Shaping a minibinder against a Nudix hydrolase

A phenylalanine sits on a helix of the target, a Nudix hydrolase domain-containing protein from Actinomycetes, with several glutamates close by. An 89-residue minibinder meets this patch with two of its helices. All structures and outcomes here are computed, and none has been confirmed by experiment.

The target's sequence: MSGLDENEWPVDADGYPHRQAARVILFDENGRLLLAKGHDRDQPERQWWFTIGGGIMEGENPAEAACRELFEETGIVLEPDALVGPVIYREATFDFLSITAKQDEWFFIAHTQRVTLNNDGWTDLERDVIDEQRWWDLDELAQRALNGEVYPLNLANLAQSWVNGWDGQLHRIRESSACQGSAEE

The starting binder's sequence: GPITLSGAKRLGYKALKALQAVSAKHGETDEVQEMYSALHYAFSQYRGIKRAVQRAGRPPTPEQQRRLDFLASIERGVLRRAREALARQ

Computed backbone of the complex, before any changes:
């Protein structure tokens, strides 16, 4: 049951559940970055941070998916043409206890003002979601990444180089990381 | 029939696409902003129910199902209103 929709994670030629995802590197007006917190299912004390985003649905291009996921998770409305990129293409491998899954991720840059996230209709259950998102100072984030608690591992450095604009180069990353999939459950 | 979790997600996506088209055609009117607010409320409530159902490892409870059906009614309302707005000059 925790294996969501089989259409979201079709099995690839090598036998792995494998989906396409889109993510947003979202800056506020002060150059802080919005990240979400995930947990290792098997060791919930292990926590790590990653960008807003998720699986690309049939009929979406990556920029459309990035905007949809941003809206779903934060209420922030951006049109796909307001995104810059893709700036990162990341091939991620997730090793769970009983299964290995793969995700190909397209990252885009966006800017917004840091606002109180819209929670007017949130239940008590939704207050846990607020606790799972944070605007990060990039210097602090870089220190966290030294401990392997931020993904992509080089995110803080890349984001810092892009605060005032993207240089137009797509950064390709291949990472194998335990436990990132628990945030997608 | 009762909406499923995946059905609610797909309905929400259809509503969002239609609303984005309204925004592109007519701009960010008060009506468009109201529809975005309603849709975001539905998405946030859906996320909470989805997480609870997944952690329990069971189908939605009758109360959770009633909430899902209510959220689907919001999404259908946004979709209908957005389609009507797209039809206007």
């Amino acid at each position: 049951m925790s294996g969501l929709d089989e259409n979201e994670w079709p099995v690839d030629a090598d036998g792995y559940p494998h989906r396409q995802a889109a993510r947003v590197i979202l800056f506020d007006e002060n150059g802080r970055l919005l990240l979400a917190k995930g947990h290792d299912r098997d060791q919930p004390e292990r926590q790590w941070w990653f960008t807003i985003g998720g699986g690309i649905m049939e009929g979406e291009n990556p920029a459309e998916a990035a905007c949809r996921e941003l809206f779903e998770e934060t209420g922030i409305v951006l049109e796909p043409d307001a995104l810059v990129g893709p700036v990162i293409y990341r091939e991620a491998t997730f090793d769970f206890l009983s299964i290995t899954a793969k995700q190909d991720e397209w990252f885009f840059i966006a800017h917004t003002q840091r606002v109180t996230l819209n929670n007017d209709g949130w239940t008590d259950l939704e207050r846990d979601v607020i606790d799972e998102q944070r605007w990060w100072d990039l210097d602090e984030l870089a220190q966290r990444a030294l401990n392997g608690e931020v993904y992509p591992l080089n995110l803080a450095n890349l984001a810092q180089s892009w605060v005032n604009g993207w240089d137009g180069q797509l950064h390709r990353i291949r990472e194998s990381s335990a436990c990132q999939g628990s945030a997608e459950e | 029939g009762p909406i499923t979790l995946s059905g609610a997600k797909r309905l929400g996506y259809k509503a969002l696409k239609a609303l984005q088209a309204v925004s592109a055609k007519h701009g960010e009117t008060d009506e468009v902003q109201e529809m975005y607010s309603a849709l975001h409320y539905a998405f946030s409530q859906y996320r909470g129910i989805k997480r609870a159902v997944q952690r329990a490892g069971r189908p939605p409870t009758p109360e959770q199902q009633r909430r899902l059906d209510f959220l689907a009614s919001i999404e259908r309302g946004v979709l209908r209103r957005a389609r009507e707005a797209l039809a206007r000059q």

At the start, binder Leu16 on helix 1 and Tyr36, Leu39, His40 and Phe43 on helix 2 gather around target Phe71. Each design makes two edits to the parent, the best binder so far, and is compared with it. Edited residues always belong to the binder.

Design 1. Tyr41→Glu and Phe43→Ile alter helix 2, where Tyr41 has no lasting target contact and Phe43 rests against target Phe71 and Glu72. Does the pair raise predicted binding? Prediction: it does, by a wide margin. Ile43 keeps both partners, while binder His40 gains packing and a backbone hydrogen bond with target Glu72, and binder Arg47 forms a salt bridge to it. The smaller isoleucine may let the helix settle closer, though neither edit is tested alone. Both carry forward.

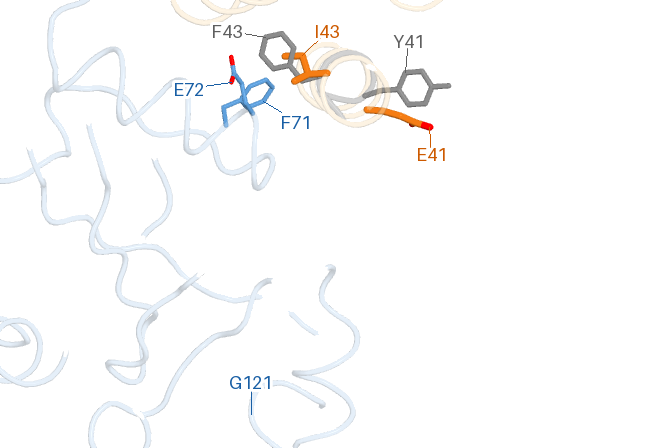
Phe43→Ile and Tyr41→Glu, with old side chains in gray, new ones in orange, and target Phe71, Glu72 and Gly121 in blue. Here and below, any dashes link polar atoms that lie close in one sampled model; the text counts only contacts that most of the models share.

Design 2. Gln20→Leu replaces a helix 1 residue that grazes target Leu78 and Glu79, and Ser44→Val a helix 2 residue with no regular partner. How does this look for modelled binding? Prediction: poor; binding deteriorates, and the parent stays. Leu20 adds a faint touch on target Val77, and Val44 finds no partner. The binder shifts, with its Arg10 replacing its Lys9 beside target Met57 and Arg68 and pairing with Glu69. That placement may fit less well.

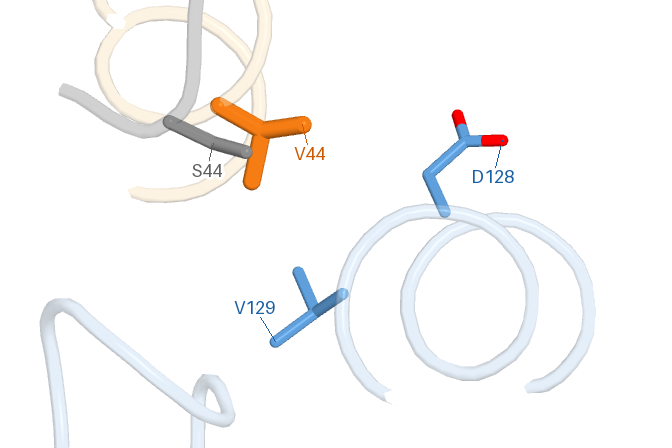
Ser44→Val, shown with target Asp128 and Val129.

Design 3. Ala24→Arg on helix 1 accompanies Ser44→Val; neither old residue holds a target contact. Will the modelled binder engage more strongly? Prediction: no, about as strongly, so the parent remains. Arg24 forms a salt bridge with target Glu79, Val44 leans on target Glu126, and binder Gln20 hydrogen-bonds to the backbone of target Leu78. Why these additions bring no net gain is unclear.

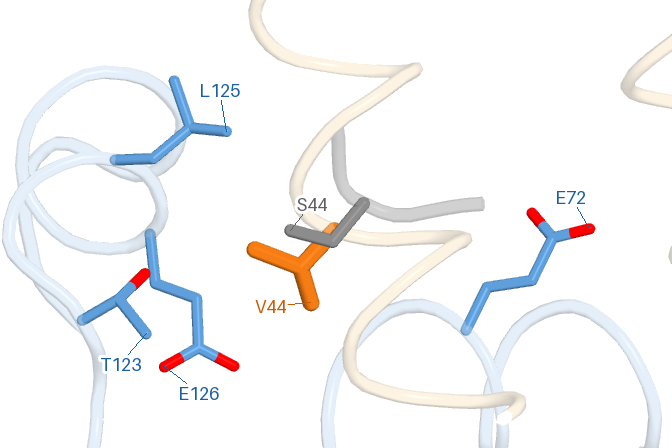
Ser44→Val, shown with target Glu72, Thr123, Leu125 and Glu126.

Design 4. His40→Ser and Lys50→Arg both fall on helix 2. His40 nestles against target Phe71, Glu72, Thr74 and Gly75, hydrogen-bonding to the backbone of Glu72 and Gly75; Lys50 only brushes target Glu185. Is this variant worth synthesizing for tighter binding? Prediction: no, it probably binds far worse. The binder cannot be placed reliably, so its new contacts are unknown. Serine is plausibly too short to replace the ring's packing and bonds.

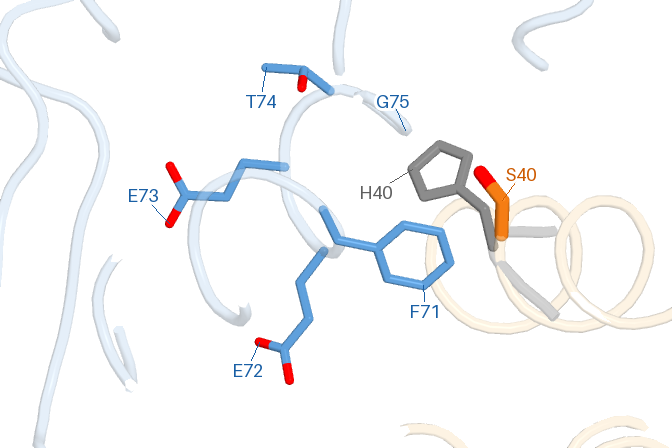
His40→Ser, shown with the target stretch from Phe71 to Gly75.

Design 5. Lys17→Tyr replaces a helix 1 residue salt-bridged to target Glu64, and Ile43→Lys one lying against target Phe71 and Glu72. Do these edits raise predicted binding? Prediction: they don't; they lower it sharply. No trustworthy arrangement of the complex emerges. Losing the charge pair could hurt, as could pressing a charged amine into a hydrophobic contact.

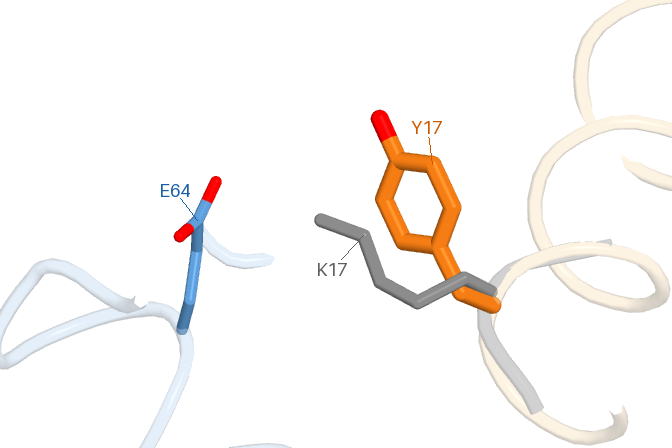
Lys17→Tyr with target Glu64, the variant overlaid on the parent's pose.

Design 6. Lys9→Arg changes a helix 1 residue that touches target Met57 near the like-charged Arg68, and His40→Arg changes the ring bonded to the backbone of target Glu72 and Gly75. What is the outlook for modelled binding? Prediction: very poor; binding falls steeply. Arg9 forms salt bridges with target Glu8, Glu69 and Glu72, but the binder moves and its Arg47 loses Glu72. Arg40 hydrogen-bonds to the backbone of target Thr74 instead. Extra charge pairs apparently cannot make up for the disturbed fit.

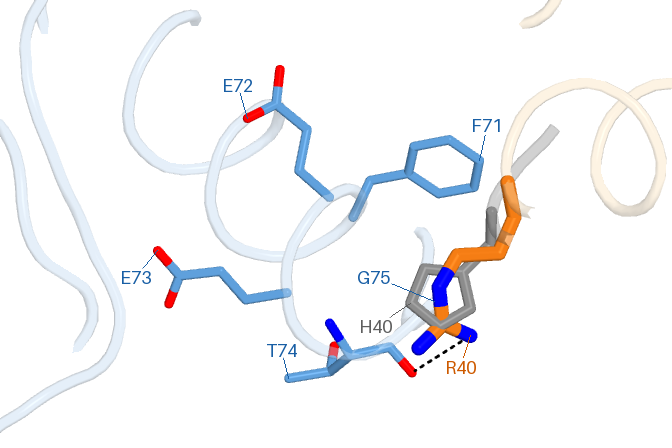
His40→Arg, shown with target Phe71 through Gly75.

Design 7. Gln20→Leu and Ala24→Arg sit a turn apart, where Gln20 skims target Leu78 and Glu79 and Ala24 has no partner. Will they let the modelled binder engage more strongly? Prediction: no, less strongly. Both new side chains meet target Glu79, Arg24 through a salt bridge. As in design 2, the binder shifts and its Arg10 takes over from Lys9 at target Met57, which may cost more than the new contacts return.

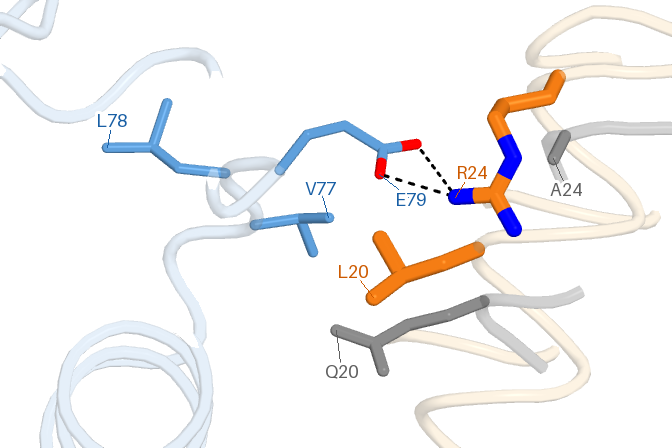
Gln20→Leu and Ala24→Arg, shown with target Val77, Leu78 and Glu79.

Design 8. Lys14→Glu reverses a helix 1 charge with no lasting target contact, and Gln20→Leu again replaces the light touch on target Leu78 and Glu79. Is this one worth making for tighter binding? Prediction: yes, likely worth it. Leu20 grazes target Val77, Leu78 and Glu79, and binder Arg10 reaches target Met57 without the binder shifting. Since the earlier Leu20 designs fare worse, Glu14 may be the difference, perhaps by steadying helix 1 through nearby positive residues. This becomes the parent.

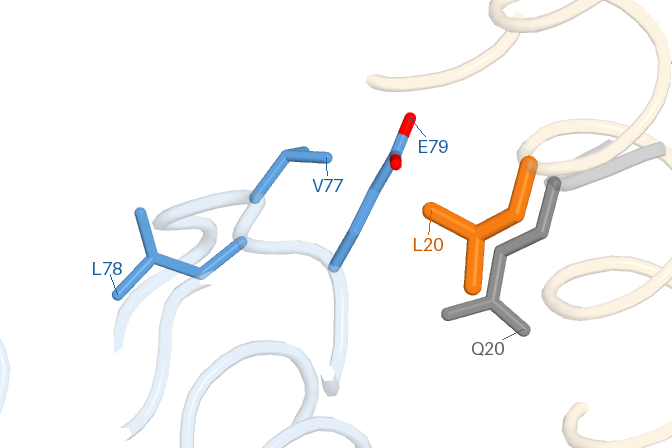
Gln20→Leu, shown with target Val77, Leu78 and Glu79.

Design 9. Glu28→Asp shortens a loop residue that just reaches target Val77, and Ser37→Arg enlarges a partnerless one on helix 2. Does predicted binding rise? Prediction: it doesn't; it drops. Neither new residue keeps hold of the target, and losing so faint a contact hardly explains the result.

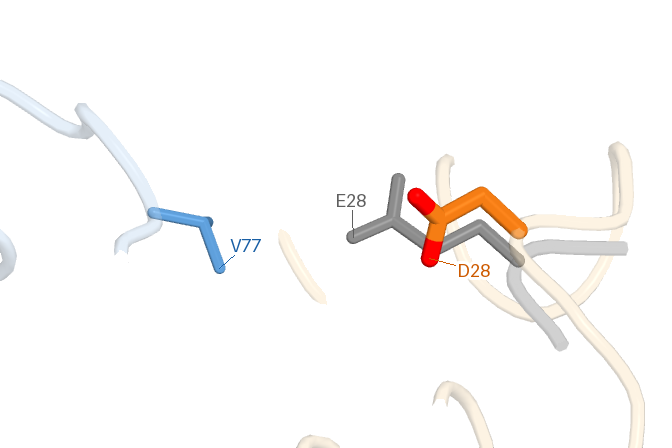
Glu28→Asp, shown with target Val77.

Design 10. Tyr13→Ala removes a helix 1 ring lying against target Met57, Glu60 and Arg68, while Ala24→Arg lengthens a residue that now brushes target Glu79. How do these look for modelled binding? Prediction: promising; binding improves, and both edits carry forward. Ala13 retains only Met57, and Arg24 lies along Glu79 and forms a salt bridge with it. That bridge brings no overall gain in designs 3 and 7, so it may pay off only in this setting, or the smaller residue 13 may ease the fit.

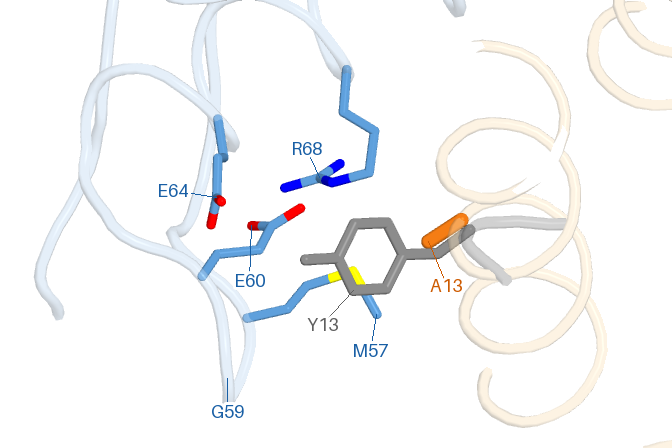
Tyr13→Ala, shown with target Met57, Gly59, Glu60, Glu64 and Arg68.

Design 11. Arg51→Tyr and Gln54→Arg change two helix 2 residues without stable target contacts. Will the modelled binder hold on more strongly? Prediction: no, less strongly. Tyr51 grazes target Glu185, and Arg54 makes a salt bridge and a backbone hydrogen bond with target Glu184. These glutamates end the target chain and are probably mobile, so holding them may earn little.

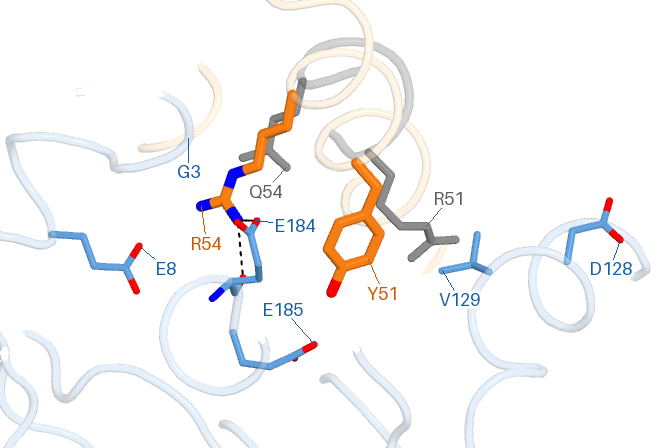
Gln54→Arg and Arg51→Tyr, shown with target residues including Glu184 and Glu185.

Design 12. His40→Tyr replaces the ring now hydrogen-bonded to the backbone of target Phe71, Glu72 and Gly75. Further along helix 2, Arg47→Lys replaces the salt-bridge partner of target Glu72 and Glu73. Does this variant merit synthesis for tighter binding? Prediction: probably not; binding looks unchanged. The binder shifts, Tyr40 sits against target Phe71, Thr74, Gly75 and Trp122, and Lys47 bonds to the backbone of Glu72. Aromatic packing may offset the lost polar contacts. The parent stays.

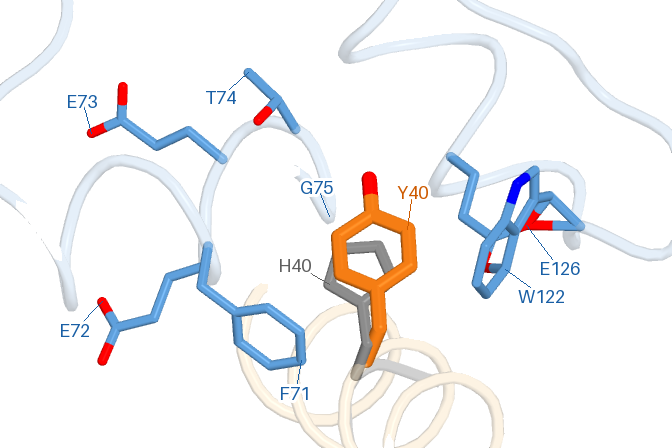
His40→Tyr, shown with target Phe71 through Gly75, Trp122 and Glu126.

Design 13. Arg10→Lys alters a helix 1 contact with target Met57, and Glu28→Tyr the loop residue skimming target Val77. Do they raise predicted binding? Prediction: they don't; binding is flat, and neither is kept. Lys10 only just reaches Met57, whereas Tyr28 settles onto Val77, so a small loss and a small gain may cancel.

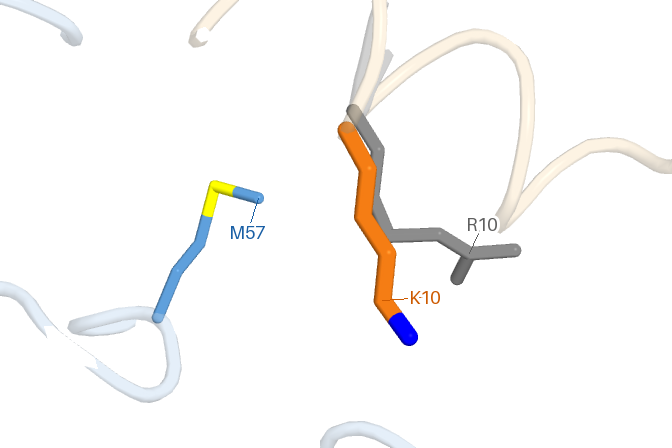
Arg10→Lys, shown with target Met57.

Design 14. Tyr36→Arg replaces a helix 2 ring covering target Phe71 and Val77, and His40→Met the ring bonded to the target backbone nearby. How does the pair look for modelled binding? Prediction: poor; binding deteriorates greatly. The binder moves, Arg36 keeps only Phe71, and Met40 touches target Phe71 and Gly75 without hydrogen bonds. Methionine's side chain cannot donate such bonds, and arginine probably suits the hydrophobic patch badly; either could drive the loss.

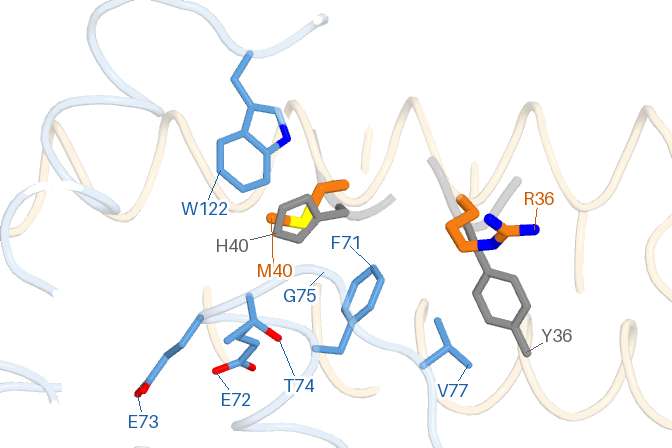
His40→Met and Tyr36→Arg, shown with target Phe71 through Gly75, Val77 and Trp122.

Design 15. Leu16→Arg and Leu20→Phe enlarge two helix 1 residues, the first resting on target Arg68 and Phe71, the second grazing target Val77 through Glu79. Will modelled engagement be stronger? Prediction: no, weaker. Arg16 keeps both partners and adds target Cys67, while Phe20 meets only Glu79. A positive charge beside Arg68 may be unwelcome, though the bulkier residue 20 could also contribute.

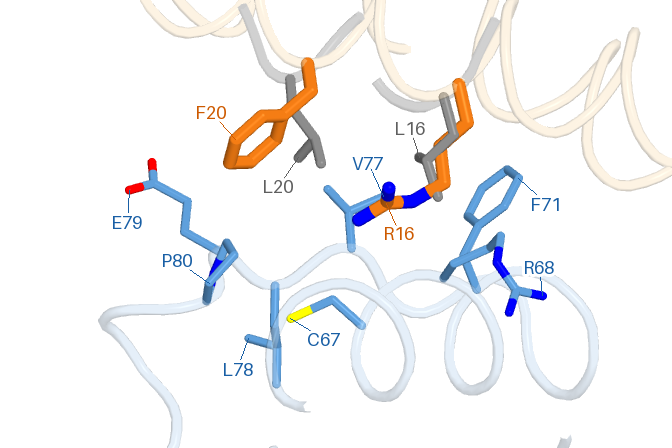
Leu16→Arg and Leu20→Phe, shown with target Cys67, Arg68, Phe71 and Val77 through Pro80.

Design 16. Leu20→Ala trims the side chain brushing target Val77 through Glu79, and Glu41→Phe changes one with no regular partner. Is this worth synthesizing for a tighter complex? Prediction: no, it probably binds worse. Ala20 retains just a faint touch on Glu79, and Phe41 finds no partner. Thinner cover of the target loop or an unpartnered hydrophobic ring might matter, but the contacts do not settle it.

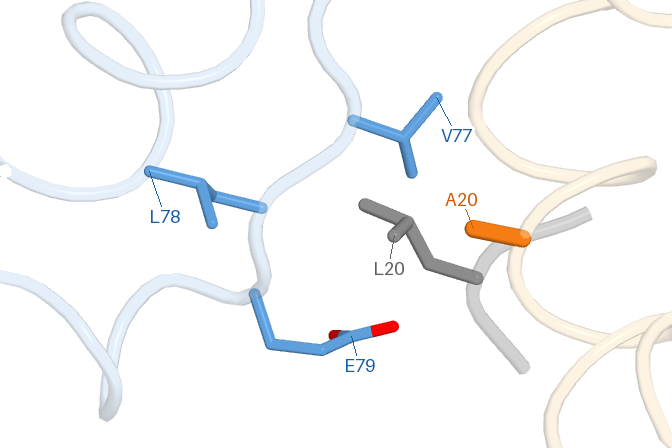
Leu20→Ala, shown with target Val77, Leu78 and Glu79.

Design 17. Leu20→Gln restores glutamine where leucine skims that same target loop, and Arg88→Ser changes a partnerless residue near the binder's end. Does this raise predicted binding? Prediction: it doesn't; binding is level, and the parent stays. Gln20 hydrogen-bonds to the backbone of target Leu78, perhaps an even trade for leucine's light contacts, while Ser88 gains none.

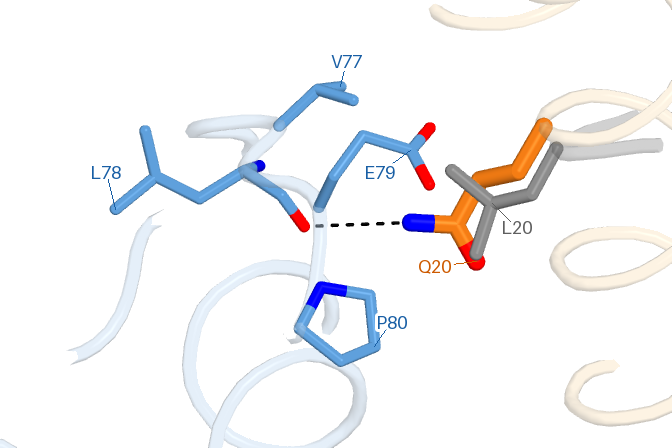
Leu20→Gln, shown with target Val77 through Pro80.

The best overall is design 10, predicted to bind far better than the start, with a confidently modelled interface. It carries Tyr13→Ala, Lys14→Glu, Gln20→Leu, Ala24→Arg, Tyr41→Glu and Phe43→Ile.

Its sequence: GPITLSGAKRLGAEALKALLAVSRKHGETDEVQEMYSALHEAISQYRGIKRAVQRAGRPPTPEQQRRLDFLASIERGVLRRAREALARQ

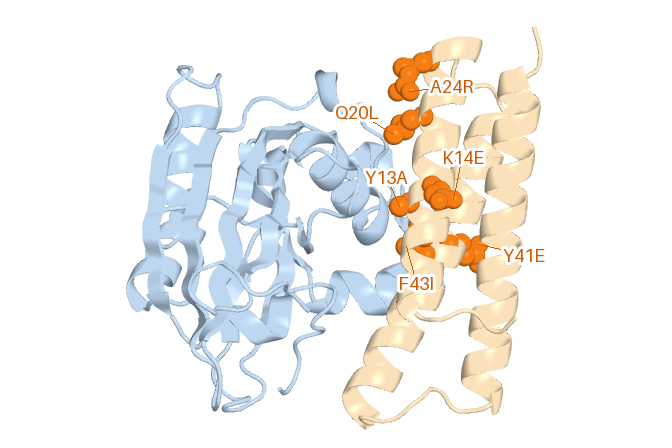
The whole final complex, with the target in pale blue, the binder in pale orange, and side chains that differ from the start as orange spheres.

What does this target want from a binder? The predictions favor a hydrophobic collar around target Phe71, made of binder Leu16, Tyr36, Leu39 and Ile43. At binder position 40 they favor a ring: histidine both packs and hydrogen-bonds to the target backbone, and tyrosine, tried alongside Lys47, does about as well.

Around that core, the favored design answers acid with base: binder Arg47 pairs with target Glu72 and Glu73, binder Lys9 with target Glu69 and Glu72, and binder Arg24 with target Glu79. Binder Lys9, Arg10 and a small Ala13 cover target Met57. Binder position 20 accepts leucine or glutamine, and glutamates at 14 and 41 belong to improved designs without holding the target themselves.

The predictions disfavor designs that put a positive charge at binder position 16, 36 or 43, or serine, arginine or methionine at 40, although each of these is tried alongside a second edit. They also give no reason to chase the target's tail, or to add salt bridges at the expense of the fit around target Phe71.